Antibody Fv variants against ferredoxin

The target is ferredoxin: MRIVLHERWKCIGCGACAAVAPDFWEMSDDGYADLKDCEREEVEEGVKETRKLKKEEEDENQNAADSCPAECIHVKDED

The starting Fv, numbered sequentially along each chain: VH: QVQLVQSGAEVKKPGASVKVSCKAFGYNFTRGMMHWVRQAPGQGLEWVGWIILRYGDTNYAQKFQGRVTMTRDTSISTAYMELSRLRSDDTAVYYCARQQPGSNAAAIWGQGTMVTVSS VL: DIQMTQSPSSVSASVGDRVTIACRASESVLVLLNWYQQRPGKAPQLLIYAADKLHSGVPSRFSGSGSGTDFTLTINSLQPEDFATYYCQQTWKTPRTFGGGTKLEIK

Modelled complex:
């Protein structure tokens, strides 16, 4: 099962993910990106967001990951 | 007012180094990225690199790799670009430019610093 | 590196004209394409980001369109203050390359 993982504490608010994948990413009022329809977990470092991806959703979220200057978005297999 | 003020013009000989400063006013300095862009006389814009102001992480265009260092001092809201082993084709106006939160573009630019490299 | 090609390199037009400037990327940059205006002796100013989003305070006569490799900046009803050089810039991959510029001269 493929997921997208967002290490929100690393986000710098660049907005590229929301531009390239608006069905999955939006900019919050605080200036950082939010992953839509995700499971949100507080971890030691901060907020971690995860969402399961359908096969057809993987490329779009990989584009979001690739656009992130802070490298805070990861498309990977579920642990 | 959000503003970027750069250090003054520099004249250098080939082989020297230059360090340009960019002081920010009127915003939270550590949010976002600072870009450096240069423009040789009569020429177009050339991206030099960025620094992520919160972390200090950098990314440089390959042609500058090994000669450019971008740093910042958050206590005085100032970013720096140092270019070493200068040559005549480094003669340009060097701009700092801030990428604001919520967009992927640099919206606030410094006034530019002319660096002239001549024998 | 992603090469950005602008056309035309220069254009002369009259006040009130509609001007279109093209920008082509050597590979897809998705929608991560910005437009800047640079007046003589001044720093660049942001016009358009993410291909078609108008920066705050930019007059509505400016518009952007395109995705992938082909992008357009349009100025409707050209004004005297629009005399400038225009640059596109892709922000998909580093280095964040600019186009070569289009110099707009007002007749």
């Amino acid at each position: 099962m493929r997921i997208v993982l967002h290490e929100r504490w690393k986000c710098i608010g660049c907005g590229a993910c929301a531009a390239v994948a608006p069905d999955f990413w939006e900019m919050s009022d605080d200036g950082y990106a939010d992953l839509k329809d995700c499971e949100r977990e507080e971890v030691e470092e901060g907020v971690k967001e995860t969402r399961k991806l359908k096969k057809e959703e993987e490329d779009e979220n990989q584009n979001a990951a690739d656009s992130c200057p802070a490298e805070c978005i990861h498309v990977k297999d579920e642990d | 007012q959000v503003q970027l003020v750069q250090s003054g013009a520099e004249v250098k000989k080939p082989g020297a180094s230059v360090k340009v400063s960019c002081k920010a006013f009127g915003y939270n300095f550590t949010r976002g990225m600072m870009h450096w862009v240069r423009q040789a006389p009569g020429q177009g814009l050339e991206w030099v690199g960025w620094i992520i102001l919160r972390y200090g992480d950098t990314n440089y265009a390959q042609k500058f790799q090994g000669r450019v260092t971008m740093t910042r001092d958050t206590s005085i809201s100032t970013a720096y670009m140092e270019l070493s082993r200068l040559r005549s084709d480094d003669t340009a106006v060097y701009y700092c430019a801030r990428q604001q939160p919520g967009s992927n573009a640099a919206a606030i630019w410094g006034q530019g610093t002319m660096v002239t490299v001549s024998s | 590196d992603i090469q950005m090609t602008q056309s035309p390199s220069s254009v002369s037009a009259s006040v009130g004209d509609r001007v279109t400037i093209a920008c082509r990327a050597s590979e897809s940059v998705l929608v991560l394409l910005n437009w800047y205006q640079q007046r003589p002796g001044k720093a660049p100013q942001l016009l358009i980001y993410a291909a078609d989003k108008l920066h705050s305070g930019v007059p509505s006569r400016f518009s952007g369109s395109g995705s992938g490799t082909d992008f357009t900046l349009t100025i409707n009803s050209l004004q005297p203050e629009d005399f400038a050089t225009y640059y596109c810039q892709q922000t998909w991959k580093t280095p964040r390359t600019f186009g070569g510029g289009t110099k707009l001269e007002i007749k």

All structures and binding changes here are computed predictions, not measurements.

Round 1. With light-chain p.Leu32Phe, the modelled complex seems far more loosely bound than the start. In CDR-L1, leucine rests against the target's helical Ala16 and Val20. With phenylalanine, the binder cannot be placed reliably, so there are no new contacts to inspect. A rigid ring may be too bulky this close to the helix. Leucine stays.

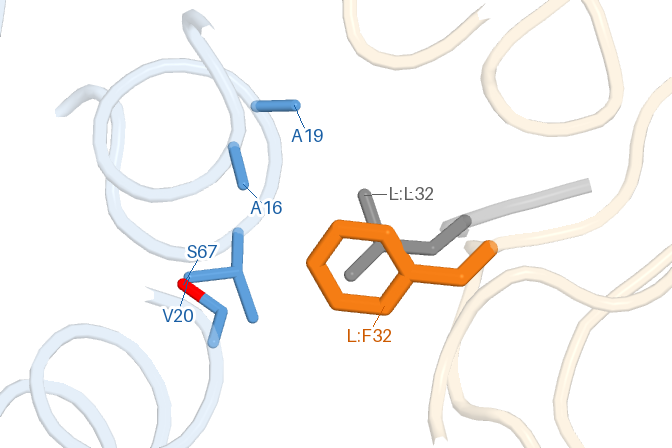
Light-chain p.Leu32Phe near target Ala16, Ala19, Val20 and Ser67, with the old side chain in gray, the new one in orange and target residues in blue. The close-ups each come from a single predicted structure, whose polar contacts are dashed; a bond that most other predictions lack is treated as absent in the text.

Round 2. Here's what heavy-chain p.Ser103Val does to this binder: it raises predicted affinity. Either side chain only grazes the target's loop residues Gly13 and Cys14. Elsewhere in CDR-H3, however, heavy-chain Gln99 gains a hydrogen bond to the target's Cys14 backbone, and heavy-chain Pro101 settles against target Gly31. Beta-branched valine restricts backbone motion, so it may help by shaping the binder's loop. This becomes the best design so far.

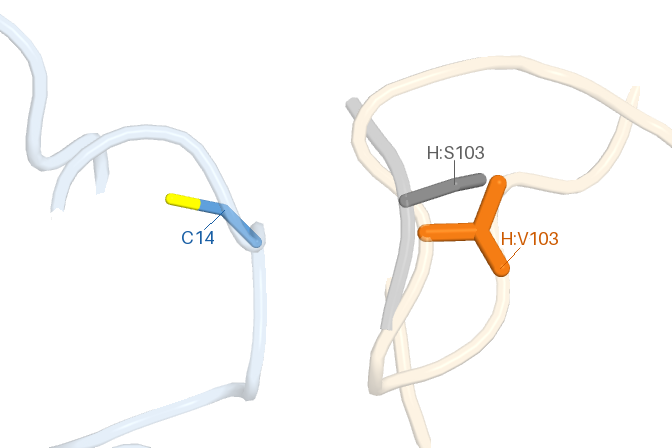
Heavy-chain p.Ser103Val beside target Cys14.

Round 3. Under heavy-chain p.Asn104Thr, predicted affinity hardly moves. Threonine keeps this CDR-H3 position against target Gly15 and Ala16, but the backbone-to-backbone hydrogen bond with target Cys14 goes. Heavy-chain Gly102 also loses its backbone bond with target Gly31, while heavy-chain Pro101 gains contact with target Gly13. The added packing may offset the losses. Asparagine is retained.

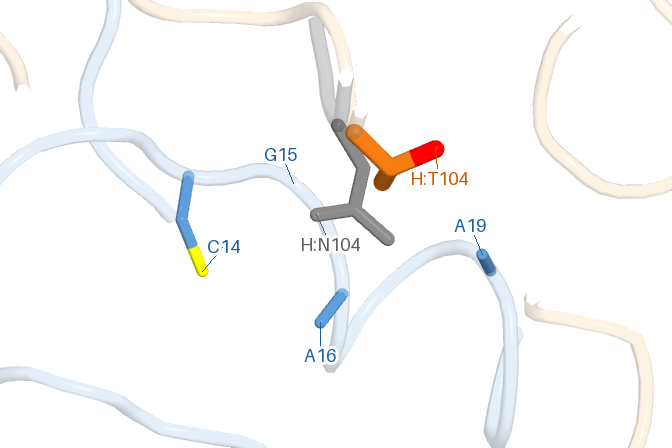
Heavy-chain p.Asn104Thr with target Cys14, Gly15, Ala16 and Ala19.

Round 4. Carrying light-chain p.Val31Trp, the binder is predicted to bind far worse than the best design so far. Valine in CDR-L1 sits against target Ala19. Tryptophan meets target Val20 instead, and light-chain Trp92 loses contact with target Asp66. The large indole probably cannot fit against the small helical side chains without displacing its neighbors. The mutation is dropped.

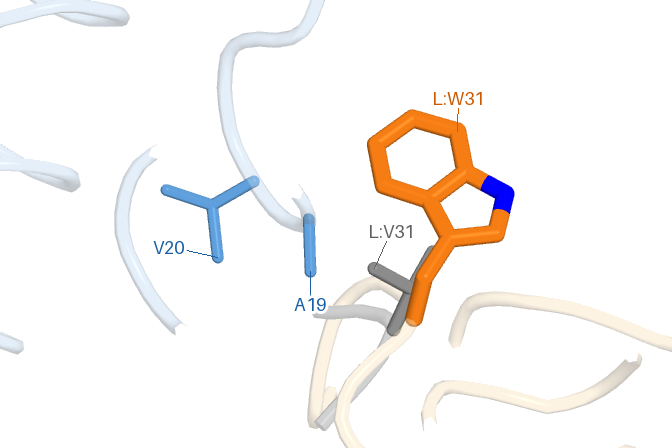
Light-chain p.Val31Trp beside target Ala19 and Val20.

Round 5. With heavy-chain p.Ile52Met, the computed complex seems more loosely bound. This CDR-H2 isoleucine spans the target's loop residues Ile12 and Pro69, whereas methionine holds only Pro69. Heavy-chain Arg54 and Tyr55 lose their hydrogen bonds to the backbone of target Trp9 and Lys10, respectively, and the tyrosine leaves target Ile12. Methionine is hydrophobic too, so isoleucine's branched shape is probably what seats this loop. Isoleucine stays.

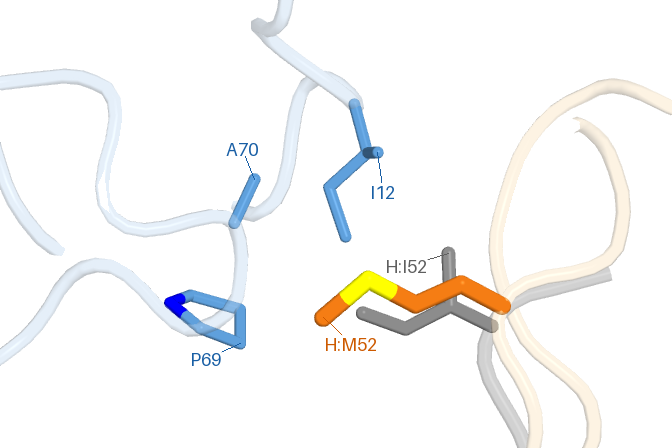
Heavy-chain p.Ile52Met among target Ile12, Pro69 and Ala70.

Round 6. Here's what heavy-chain p.Arg31Thr and p.Tyr55Lys do together with light-chain p.Arg96Lys: they leave predicted affinity about unchanged. In CDR-H1, Arg31 hydrogen bonds to the target's Asp30 backbone and both bonds to and leans on target Tyr32, which threonine merely brushes. Lysine at heavy-chain 55 gives up tyrosine's hold on target Lys10 and Ile12, and heavy-chain Arg54 loses its bond to target Trp9. Neither residue at light-chain 96 engages the target consistently. Heavy-chain Pro101 gains contact with target Tyr32, but that scarcely explains why so many losses are tolerated. The set is not kept.

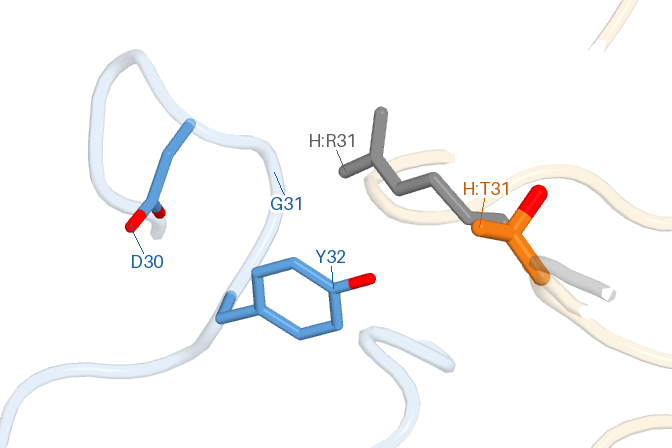
Heavy-chain p.Arg31Thr with target Asp30, Gly31 and Tyr32.

Round 7. Under heavy-chain p.Arg54Ile, predicted affinity moves upward. This CDR-H2 position trades a hydrogen bond to the target's Trp9 backbone for faint contact with target Ile12, so the contacts alone do not explain the gain. Possibly a flexible, positively charged arginine near target Lys10 costs more than its bond returns. The isoleucine variant becomes the best design so far.

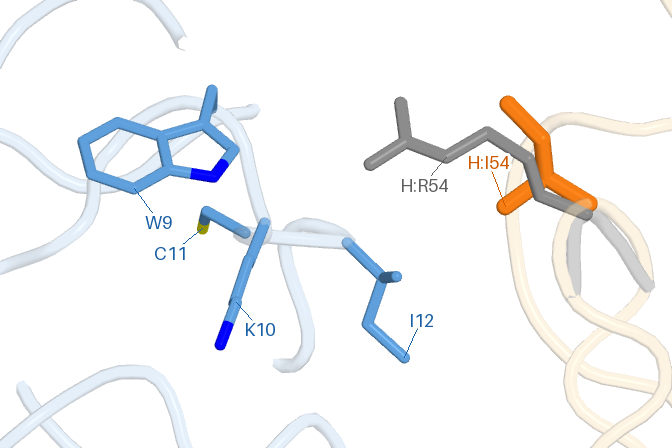
Heavy-chain p.Arg54Ile near target Trp9, Lys10, Cys11 and Ile12.

Round 8. Carrying heavy-chain p.Ile52Phe and p.Tyr55Met plus light-chain p.Ala50Trp, the binder is expected to bind far worse than the best design so far. Phenylalanine keeps target Ile12 and Pro69 and adds Ala70, while methionine loses tyrosine's contacts with target Lys10 and Ile12. In CDR-L2, tryptophan presses on target Gly15 and Ala19, where alanine only skims Ala19. Heavy-chain Gln99 and Asn104 lose hydrogen bonds to the target's Cys14 backbone, and the asparagine also leaves Gly15. The added bulk may displace CDR-H3, though no single mutation can be blamed. All are dropped.

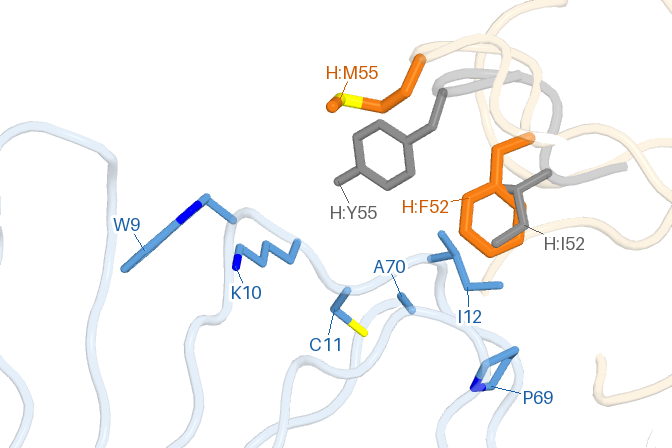
Heavy-chain p.Ile52Phe and p.Tyr55Met with target Trp9 through Ile12, Pro69 and Ala70.

Round 9. With light-chain p.Leu32Tyr, the modelled complex seems far more loosely bound. Leucine's fit against target Ala16 and Val20 gives way to an arrangement too uncertain to interpret. Phenylalanine fares the same way, which suggests that the ring is the trouble, with or without a hydroxyl. Leucine stays.

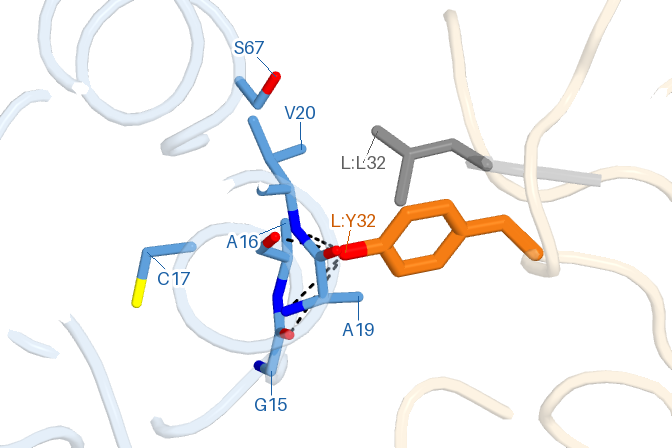
Light-chain p.Leu32Tyr near target Ala16, Ala19, Val20 and Ser67.

Round 10. Here's what light-chain p.Leu30Tyr does: it lowers predicted affinity. This CDR-L1 leucine lies against the target's helical Val20 and Asn63. Tyrosine keeps the former and hydrogen bonds to the latter. Light-chain Leu32 and Trp92 and heavy-chain Pro101 also gain contact with target Ala19, Val20 and Tyr32, respectively. However, heavy-chain Gln99 and Asn104 lose hydrogen bonds to the target's Cys14 backbone, and the asparagine comes away from Gly15. The ring apparently fits at the expense of CDR-H3, and it is not kept.

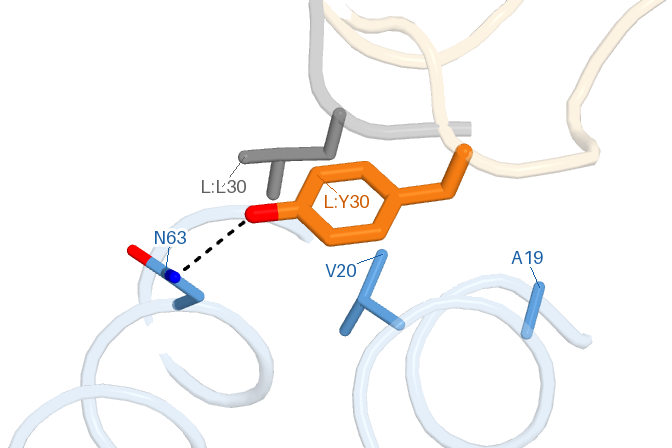
Light-chain p.Leu30Tyr with target Ala19, Val20 and Asn63.

Round 11. Under heavy-chain p.Val103Ser, computed affinity moves downward. Direct contact with target Gly13 and Cys14 remains marginal. Yet heavy-chain Gln99 and Asn104 lose hydrogen bonds to the target's Cys14 backbone, and heavy-chain Gly102 loses its bond with target Gly31. This reversal of round 2 supports the idea that valine organizes its neighbors. Valine stays.

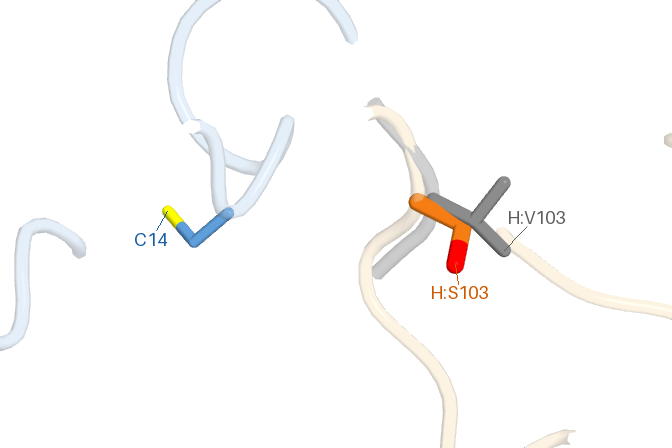
Heavy-chain p.Val103Ser beside target Cys14.

Round 12. Carrying heavy-chain p.Asn104Ala, the binder is predicted to bind much like the best design so far. Alanine keeps contact with target Gly15 but gives up asparagine's hydrogen bonding to target Cys14 and its contact with Ala16. Those interactions seem to bring little net benefit, perhaps because polar groups must shed water to bond at an interface. The mutation is not carried forward.

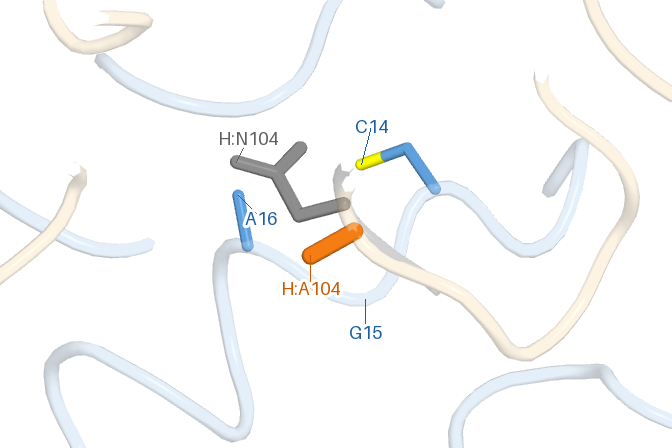
Heavy-chain p.Asn104Ala with target Cys14, Gly15 and Ala16.

Round 13. With heavy-chain p.Ile54Val and light-chain p.Leu30Val and p.Leu32His, the modelled complex seems far more loosely bound. Beforehand, the isoleucine brushes target Ile12 and the leucines cover target Ala16, Val20 and Asn63. Afterward, no dependable binding geometry emerges. The valines shorten hydrophobic side chains, and histidine brings a polar ring to a nonpolar patch. Histidine is a plausible suspect given the other rings tried there, but its effect is not isolated. None is kept.

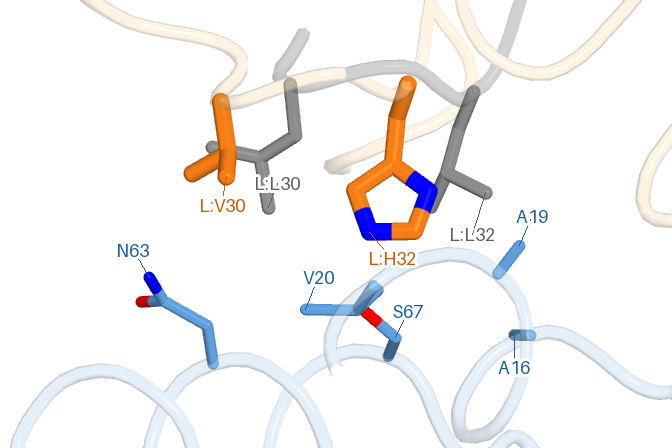
Light-chain p.Leu32His and p.Leu30Val near target Ala16, Ala19, Val20, Asn63 and Ser67.

Round 14. Here's what heavy-chain p.Asn104Ser does: it keeps predicted affinity about the same. Serine preserves the backbone-to-backbone bond with target Cys14 and the contact with Gly15, while losing asparagine's side-chain bond to Cys14 and its contact with Ala16. As with threonine and alanine, a small residue that reaches target Gly15 appears sufficient. The best design so far is unchanged.

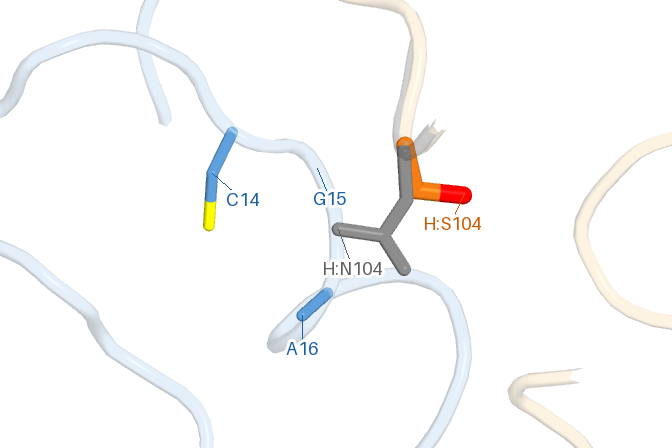
Heavy-chain p.Asn104Ser with target Cys14, Gly15 and Ala16.

Round 15. Under heavy-chain p.Gln100Leu and p.Asn104Thr plus light-chain p.Arg96Tyr, predicted affinity moves upward. Leucine, like glutamine, only skims target Gly13. Threonine keeps target Gly15 but gives up Cys14 and Ala16. In CDR-L3, tyrosine just reaches target Pro69, where arginine has no lasting contact. Heavy-chain Tyr55 gains a hydrogen bond to the target's Trp9 backbone and heavy-chain Pro101 meets target Gly13, while heavy-chain Arg31 and Gly102 lose bonds to target Tyr32 and Gly31, respectively. Threonine alone is neutral in round 3, on an earlier background, so reduced polarity at the other sites may help, but the credit belongs to the set. It becomes the best design so far.

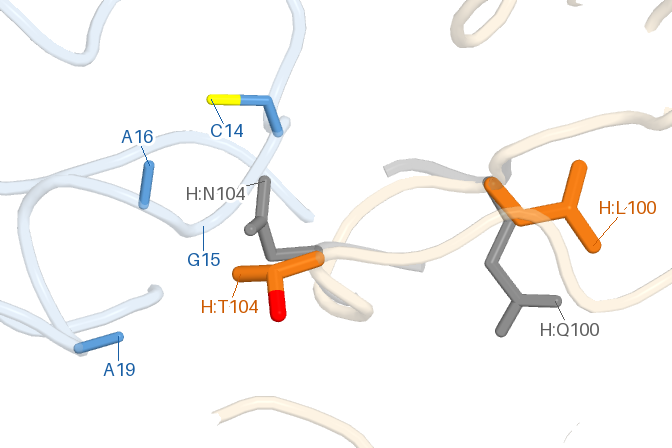
Heavy-chain p.Asn104Thr and p.Gln100Leu near target Cys14, Gly15, Ala16 and Ala19.

Round 16. Carrying light-chain p.Lys93Arg, the binder is expected to bind about as well as the best design so far. Lysine in CDR-L3 has no persistent partner, whereas arginine forms a salt bridge with the target's helical Asp66. Water competes strongly for charged groups, which may be why the pairing adds so little. Lysine stays.

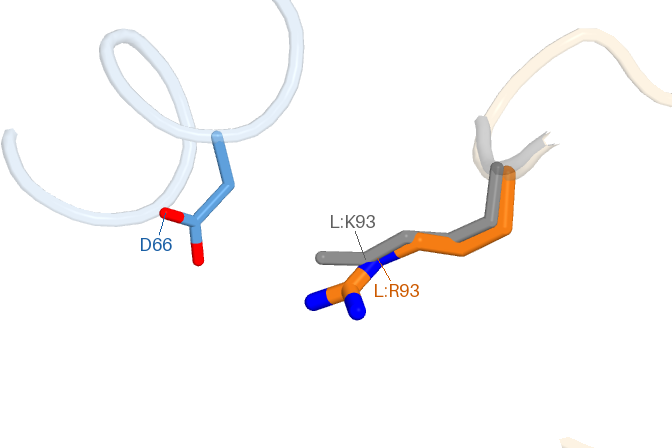
Light-chain p.Lys93Arg beside target Asp66.

Round 17. With heavy-chain p.Tyr55Phe, p.Gly102Ile and p.Thr104Asn, the computed complex seems more loosely bound. Phenylalanine still touches target Lys10, but it lacks tyrosine's hydroxyl for bonding to the Trp9 and Lys10 backbone, and it leaves Ile12. Isoleucine keeps glycine's backbone bond with target Gly13 and adds contact with the target's strand residues Met27 and Gly31. Asparagine trades target Gly15 for Ala16 and a backbone bond with Cys14. Heavy-chain Ile52 shifts from target Pro69 to Ala70, heavy-chain Gln99 gains packing against target Cys14, and heavy-chain Pro101 leaves target Gly13 and Gly31. The missing hydroxyl or a crowded CDR-H3 could each be responsible. The set is dropped.

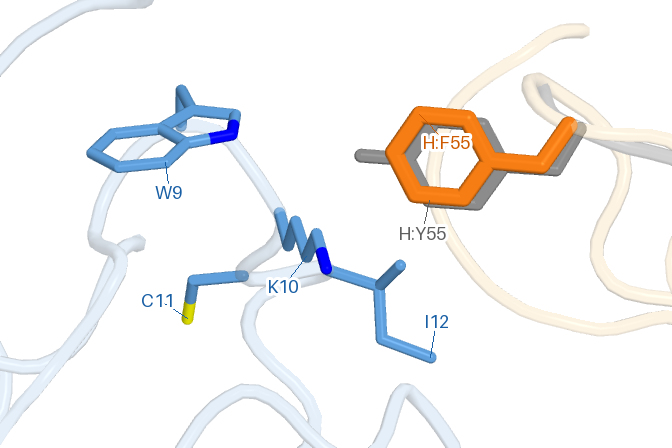
Heavy-chain p.Tyr55Phe with target Trp9, Lys10, Cys11 and Ile12.

The overall best is the round 15 design, which has a confidently modelled interface and is predicted to bind far better than the start. It carries heavy-chain p.Arg54Ile, p.Gln100Leu, p.Ser103Val and p.Asn104Thr, plus light-chain p.Arg96Tyr.

Its sequence: VH: QVQLVQSGAEVKKPGASVKVSCKAFGYNFTRGMMHWVRQAPGQGLEWVGWIILIYGDTNYAQKFQGRVTMTRDTSISTAYMELSRLRSDDTAVYYCARQLPGVTAAAIWGQGTMVTVSS VL: DIQMTQSPSSVSASVGDRVTIACRASESVLVLLNWYQQRPGKAPQLLIYAADKLHSGVPSRFSGSGSGTDFTLTINSLQPEDFATYYCQQTWKTPYTFGGGTKLEIK

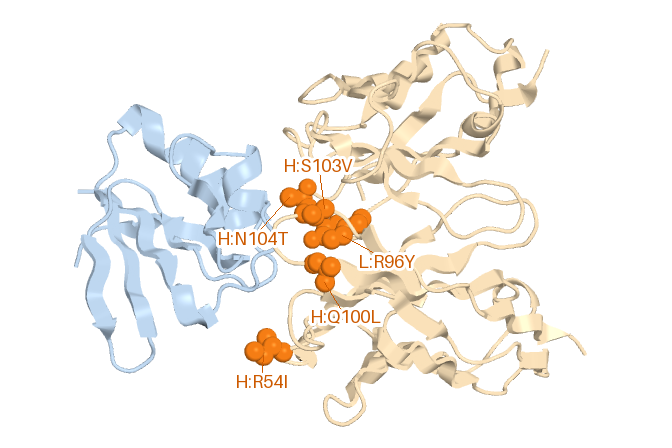
The whole final complex, with ferredoxin in pale blue, the binder in pale orange and side chains that differ from the start as orange spheres.

Against the target's helical Ala16, Ala19 and Val20, the predictions favor medium-sized aliphatic side chains: light-chain Leu30, Val31 and Leu32. Against target Ile12 and Pro69, they favor branched, hydrophobic heavy-chain Ile52. Heavy-chain Met33 and Trp50 share that patch, and light-chain Trp92 covers target Asn63, Asp66 and Ser67, though none of these is varied. Heavy-chain Arg31 and Tyr55 hydrogen bond to the target's backbone, but their individual value is unresolved.

Along target Gly13 to Gly15, the predictions favor a CDR-H3 that keeps heavy-chain Gln99, Pro101 and Gly102 seated, with valine over serine at 103 and any of several small residues at 104. At the interface edge, they prefer isoleucine to arginine at heavy-chain 54. They argue against aromatic rings at light-chain 30 to 32, methionine at heavy-chain 52, and extra contacts that come at the cost of CDR-H3's fit around target Cys14.